An arginine sits in the middle of this binding site, with a patch of leucines and aromatic rings nearby and loops that offer backbone groups for hydrogen bonding. It belongs to our target, an ASCH domain-containing protein from Verrucomicrobia bacterium SCN 57-15.

The target sequence: MILSFGLAKAPALAKTKTVTRRDWSDKYASQFRPGTIHSAWTAAPYARGKFIGKIEIISIQREALVNLSKSREYAREELRKEGGLWTLPEFLKLFEELRFGHPFRVEFKWL

The starting design, a helical minibinder of 80 residues: SAAEIEEVRQQLILIHAHMERQIAATFASGGSREEKIERIDELLDEANNNADPDVGEDPELRRMILAIRDMLEEAKRRLQ

The predicted pose of the binder on its target:
Amino acid sequence: MILSFGLAKAPALAKTKTVTRRDWSDKYASQFRPGTIHSAWTAAPYARGKFIGKIEIISIQREALVNLSKSREYAREELRKEGGLWTLPEFLKLFEELRFGHPFRVEFKWL
Amino acid sequence: SAAEIEEVRQQLILIHAHMERQIAATFASGGSREEKIERIDELLDEANNNADPDVGEDPELRRMILAIRDMLEEAKRRLQ
């Protein structure tokens, strides 16, 4: 499968981003089982995207965004894994403005 | 940077046009109502694959992402 990182491509290009949160259906998310290998792109090919690299899924599960507010240590580590670009308030505001419901937390490693 | 925002803006224009074509093709297809709804749901997941929230700070890019999702949701409502 393809994962796109158009809005967060700098941390993806640097390969420091290892977690992403996606507002997917259960059916779509089922394709990203742990151990499966996928391609990271800046956008889909039809949108003139460029290949970044291969990734292996470590874990995938729905996670309530409120969990980030429950532990400063957890939030700090998650924000680092997301790319290190935001404070917690900024990050949560992005989800609110994009009207994300119950996103999947996808953890992966670069191959 | 302004260059990165402009690049993403151009990508979203192409994604929007792609989704318009896919909706039209879905409506024109010979599939059942249920098959067409399933196809629109696949397009919604694909659109959400293109919307990582990590740098959604630009109001125009945010509006463009939401407009793509709203277009697909409206197509789905018309099938129901």
């Amino acid at each position: 499968m393809i994962l796109s990182f158009g809005l967060a491509k700098a941390p993806a290009l640097a390969k420091t981003k290892t977690v992403t949160r996606r507002d997917w259906s259960d059916k779509y998310a089922s394709q990203f089982r742990p151990g499966t290998i996928h391609s990271a792109w800046t956008a889909a090919p039809y949108a003139r995207g460029k290949f970044i690299g291969k990734i292996e899924i470590i874990s995938i599960q729905r996670e309530a965004l409120v969990n980030l507010s429950k532990s400063r240590e957890y939030a700090r580590e998650e924000l680092r894994k997301e790319g290190g670009l935001w404070t917690l308030p900024e990050f949560l505001k992005l989800f609110e403005e994009l009207r994300f419901g119950h996103p999947f937390r996808v953890e992966f490693k670069w191959l | 940077s302004a260059a990165e925002i402009e690049e993403v803006r151009q990508q979203l224009i192409l994604i929007h046009a792609h989704m318009e074509r896919q909706i039209a093709a879905t409506f024109a297809s010979g599939g059942s109502r249920e098959e067409k709804i399933e196809r629109i749901d696949e397009l919604l997941d694909e659109a959400n694959n293109n919307a990582d929230p990590d740098v959604g700070e630009d109001p125009e890019l945010r509006r463009m992402i939401l407009a793509i999702r709203d277009m697909l949701e409206e197509a789905k409502r018309r099938l129901q």

Nothing here is measured in a lab: structures and outcomes alike are computed predictions. Each candidate makes one or more changes to the incumbent, the best design so far, and is compared with it. Changed residues always belong to the binder.

We begin with P53->V, in the binder's third helix, and predicted binding remains comparable. The proline rests against the target's F95 and F100, while valine spreads across F91, L94, F95 and L98. Binder I65 loses touch with target L98, so this looks like an even trade of hydrophobic contacts. The starting design stays.

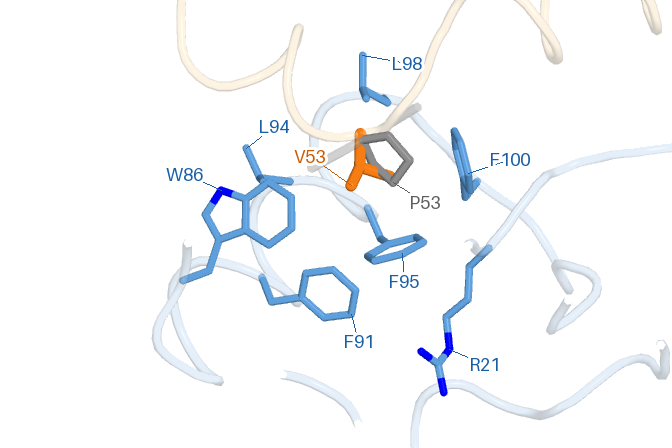
P53->V among target F91, L94, F95, L98 and F100, with the old side chain gray, the new one orange and target residues blue. Dashes in these pictures mark polar contacts in a single prediction; some don't hold up in repeat predictions, and the text doesn't count them.

Once H18->N is made in the first helix, the binder is expected to grip about as tightly as the incumbent. Histidine leans on the target's Y46, and asparagine keeps that contact while adding a hydrogen bond. The bond may only repay the cost of displacing water, and the change is not kept.

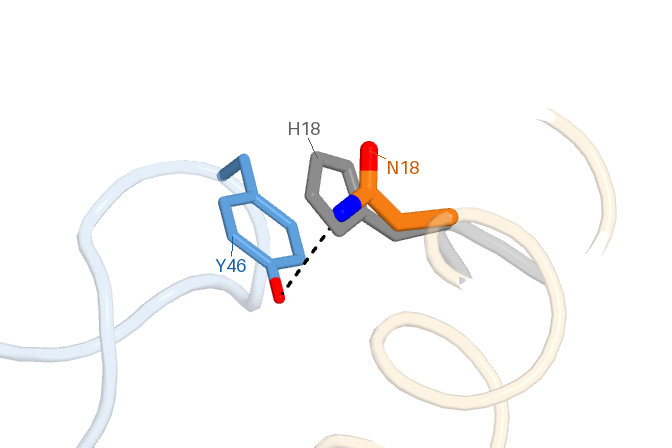
H18->N beside target Y46.

The candidate with Q11->R, P53->E and D54->A is no different from the incumbent in modelled binding. In the first helix, R11 adds a hydrogen bond to target T42. In the third, alanine removes an acid that pairs with target K17 but lies near the like-charged E82, and E53 inherits both the attraction and the repulsion. The charge has essentially moved one position over. None of these changes carries forward.

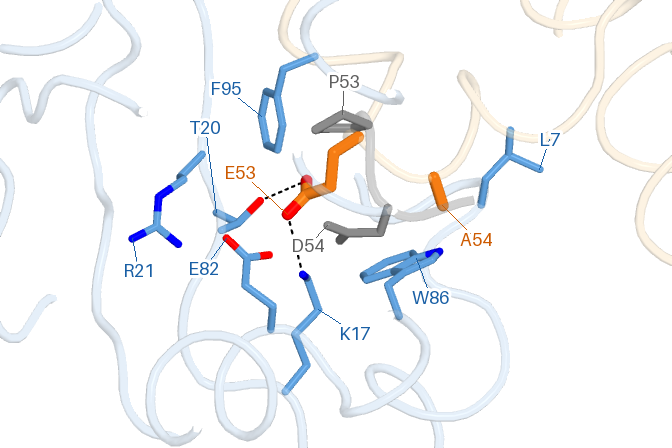
P53->E and D54->A with target K17, E82, W86 and F95.

E42->D and L66->A, placed together in the incumbent, shift predicted binding unfavorably. In the second helix, D42 turns a glancing contact with target K27 into a salt bridge. In the fourth, alanine is too short to rest on target L98 as leucine does. The lost packing may outweigh the new charge pair, though neither is tested alone.

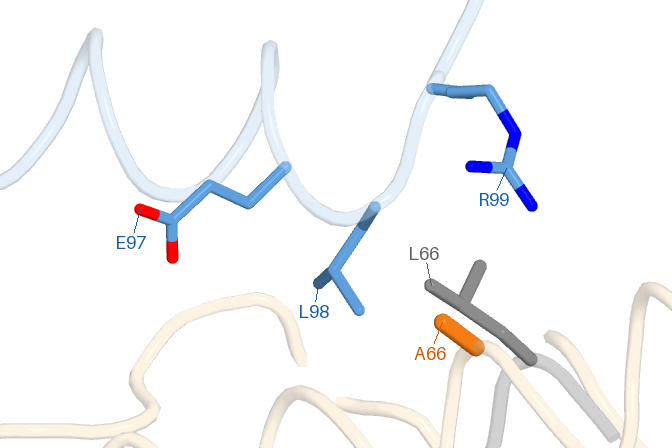
L66->A opposite target E97, L98 and R99.

One would expect the candidate with N48->D, P53->A and L66->Y to bind more weakly than the incumbent. Position 48, in the second helix, loses its hydrogen bond to the backbone of target D23, and A53 keeps target F95 but gives up F100. Y66 still touches target L98, reaches R99 and bonds to the backbone of E97. The blame cannot be pinned on any one change.

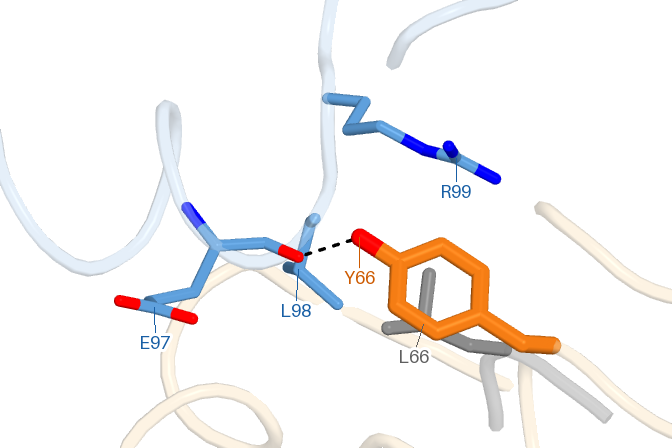
L66->Y alongside target E97, L98 and R99.

After D54->R, predicted binding improves. Arginine keeps the aspartate's contacts with target A8 and W86 and also lies against L7. The salt bridge to target K17 goes, but so does the repulsion from E82. Less negative charge here and a longer side chain plausibly both help, whereas the earlier alanine was short and came with a new acid next door. This candidate becomes the incumbent.

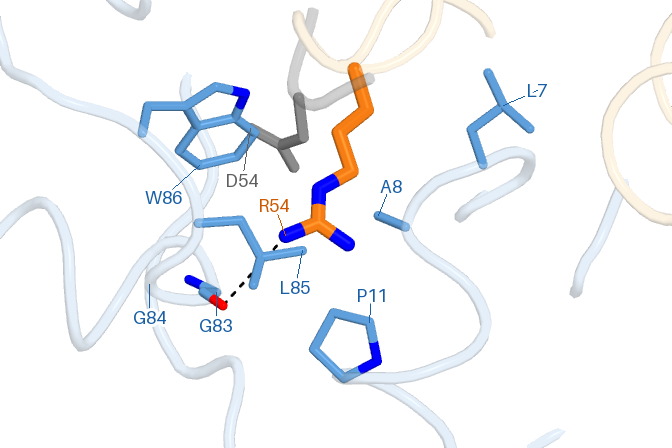
D54->R near target L7, A8 and W86.

With N49->D and L66->A made, the binder is predicted to grip far more loosely. N49, in the second helix, hydrogen bonds to the backbone of target I2 and S4, and to R22 and Y28. Aspartate gains a salt bridge with R22, the central arginine, but lacks the amide's hydrogen bond donor and loses I2 and Y28. A66 meanwhile lets go of target L98 and R99, so both changes may contribute.

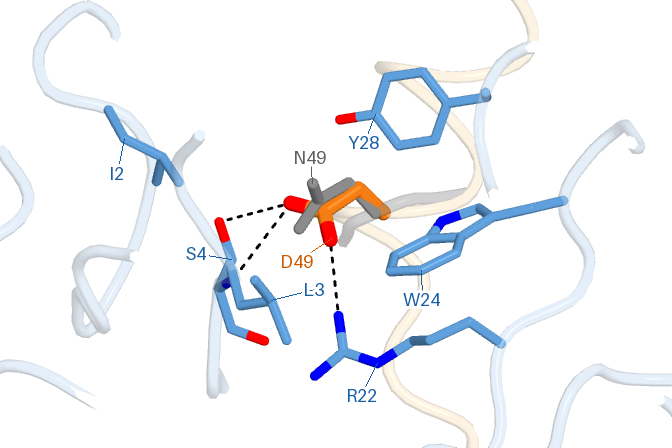
N49->D amid target I2, S4, R22 and Y28.

The D45->I candidate is a far weaker binder than the incumbent in the prediction. From the second helix, aspartate hydrogen bonds to both the backbone and the side chain of target S25. Isoleucine still touches target Y28 but cannot make those bonds, and nearby binder N49 loses its link to target I2. This spot appears to need a polar partner.

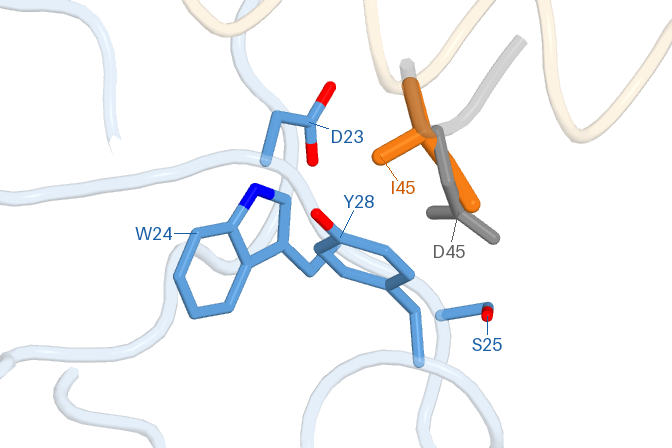
D45->I next to target S25 and Y28.

Putting Q11->N and P53->V into the incumbent shifts computed binding favorably. Glutamine simply touches target A43 and A47, whereas the shorter asparagine hydrogen bonds to the A47 backbone. Valine adds target L98 to the F91, L94 and F95 that proline contacts in this incumbent. Valine alone made little difference earlier, which hints at N11, but that was before R54 arrived. Both changes carry forward.

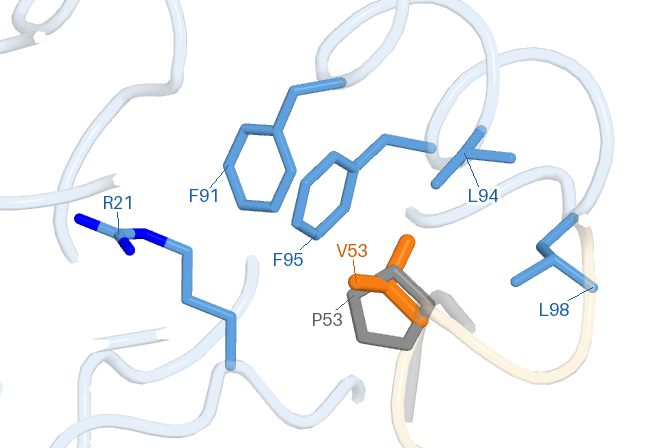
P53->V against target F91, L94, F95 and L98.

The L66->I candidate would be expected to bind more weakly than the incumbent. Leucine lies against target L98 and R99, while isoleucine only grazes E97 and R99. The two are equal in size and similarly greasy, so shape is the likely cause: isoleucine branches closer to the backbone and puts less bulk at its tip.

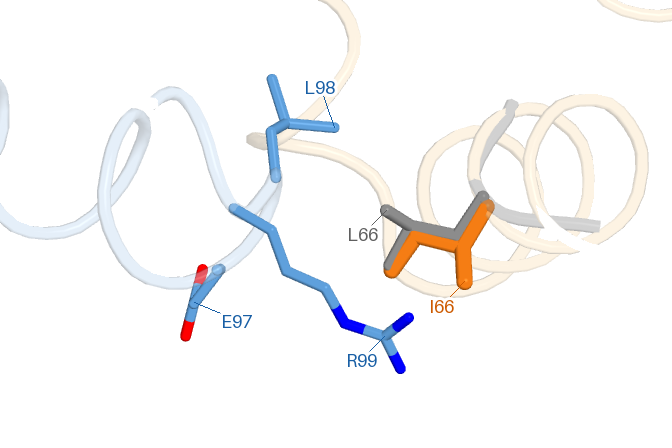
L66->I facing target E97, L98 and R99.

After D52->E and D70->L, modelled binding deteriorates sharply. D52, in the loop between the second and third helices, forms salt bridges with target K17 and R22 and a hydrogen bond with T20. Glutamate has the same charge, yet with an extra carbon it makes none of these. In the fourth helix, leucine also removes a salt bridge to target R99, so the damage may be shared.

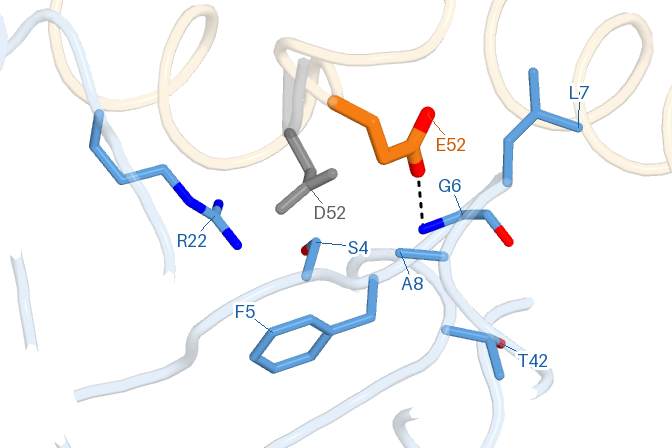
D52->E with target S4, F5, L7 and R22.

Once N50->Q, V55->L and G56->A are made, the binder is predicted to grip more tightly. Q50, in the second helix, preserves a hydrogen bond to target S4. In the third, position 55 leaves target L98 and just brushes L7, while A56 settles against L94 and L98, which glycine hardly reaches. Alanine also favors a helix more than glycine does, making it an appealing explanation, but no candidate isolates it. All three join the incumbent.

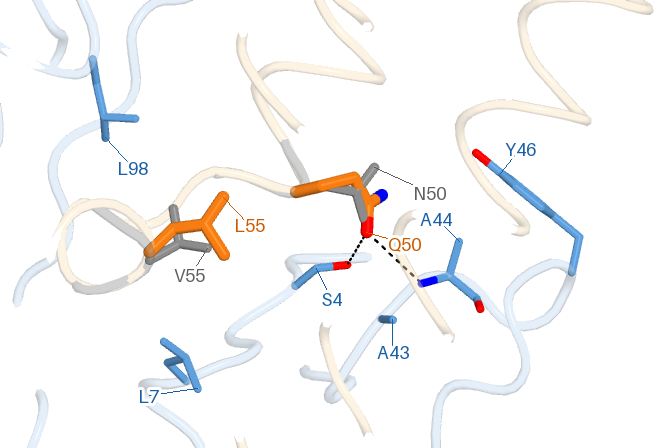
N50->Q and V55->L with target S4, L7 and L98.

The V53->L candidate is modelled as a weaker binder than the incumbent. Leucine keeps target F91, L94 and F95 and extends to W86 and F100. Next door, however, binder D52 loses its salt bridge to target K17 and its hydrogen bond to T20. The extra bulk seems to gain hydrophobic contact at its neighbor's expense.

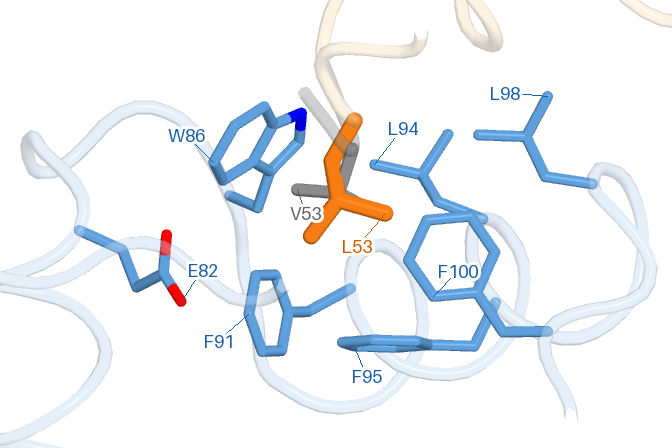
V53->L among target W86, F91, L94, F95 and F100.

L14->A and E38->Y, placed in the incumbent, leave predicted binding where it was. In the first helix, alanine keeps target A47 but loses R48. In the second, tyrosine replaces a salt bridge to target K27 with a hydrogen bond and packing against the same lysine. Either both positions are tolerant or the effects cancel, and the incumbent stays.

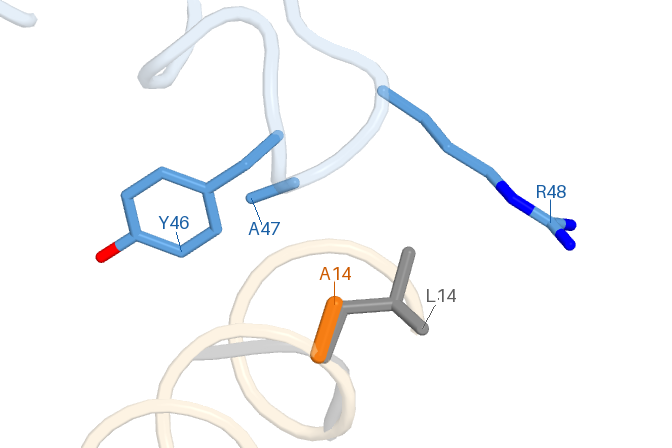
L14->A beside target Y46, A47 and R48.

One would expect the candidate with L14->Q, D45->E and N49->D to bind far more weakly. Q14 retains target A47 and R48, and E45 retains the hydrogen bonds to target S25, though it packs less well there. D49 again pairs with target R22 while losing I2 and Y28, along with its contacts to L3 and W24. Both candidates carrying D49 fall steeply, which makes it the main suspect, although it never appears alone.

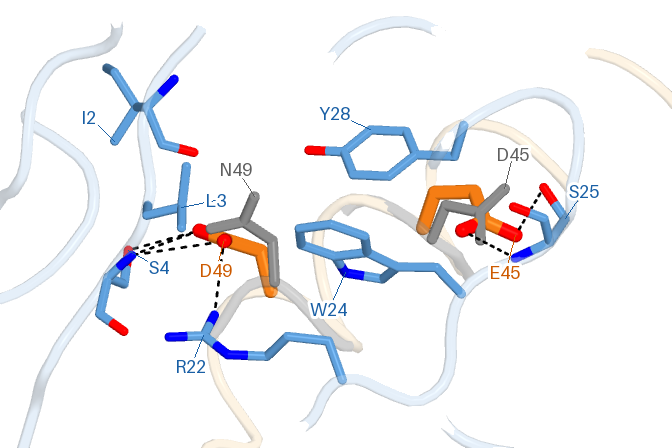
N49->D and D45->E with target I2, S4, R22, S25 and Y28.

After D52->Y, computed binding deteriorates greatly. Tyrosine touches target G6 and gives up the aspartate's links to K17, T20 and R22. Removing the acid also ends a repulsion with target E82, apparently a small compensation. Together with the glutamate result, this suggests that the position needs both negative charge and a short reach.

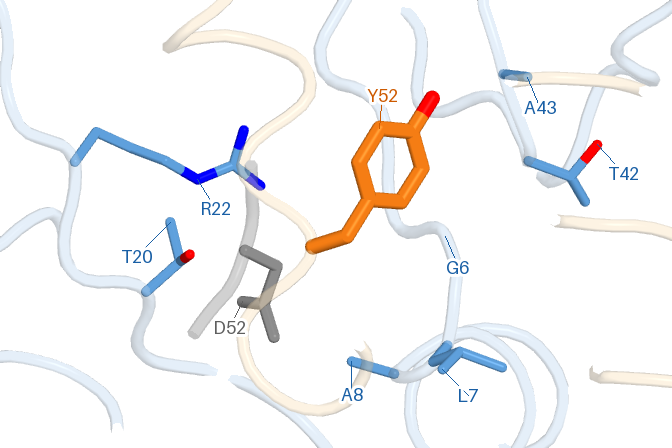
D52->Y near target G6, T20 and R22.

The best design overall carries Q11->N, N50->Q, P53->V, D54->R, V55->L and G56->A. It is predicted to bind far better than the start, and its interface is modelled with confidence.

Its sequence: SAAEIEEVRQNLILIHAHMERQIAATFASGGSREEKIERIDELLDEANNQADVRLAEDPELRRMILAIRDMLEEAKRRLQ

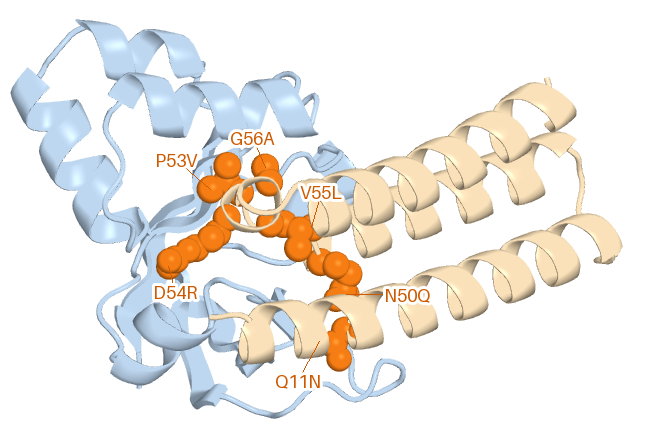
The final complex, with the target pale blue, the binder pale orange and the side chains that differ from the start as orange spheres.

What the predictions favor against this target is a precisely fitted polar center. That means binder D45 for target S25, binder N49 for target Y28 and the backbone of I2 and S4, and binder D52 for target K17, T20 and R22. Every candidate that replaces one of these fares far worse, even when the swap looks conservative, with the cleanest evidence at positions 45 and 52.

Around that center, the predictions favor hydrophobic side chains of the right shape for the target's F91, L94, F95 and L98: valine rather than leucine at binder position 53, and leucine rather than isoleucine at 66. Arginine beats aspartate at 54, by the target's L7, A8 and W86. Binder N11, Q50, L55 and A56 are supported only as parts of combined changes, while positions 14, 18 and 38 look more forgiving. The thing to avoid is buying a new salt bridge or extra hydrophobic contact at the cost of the central hydrogen bonds.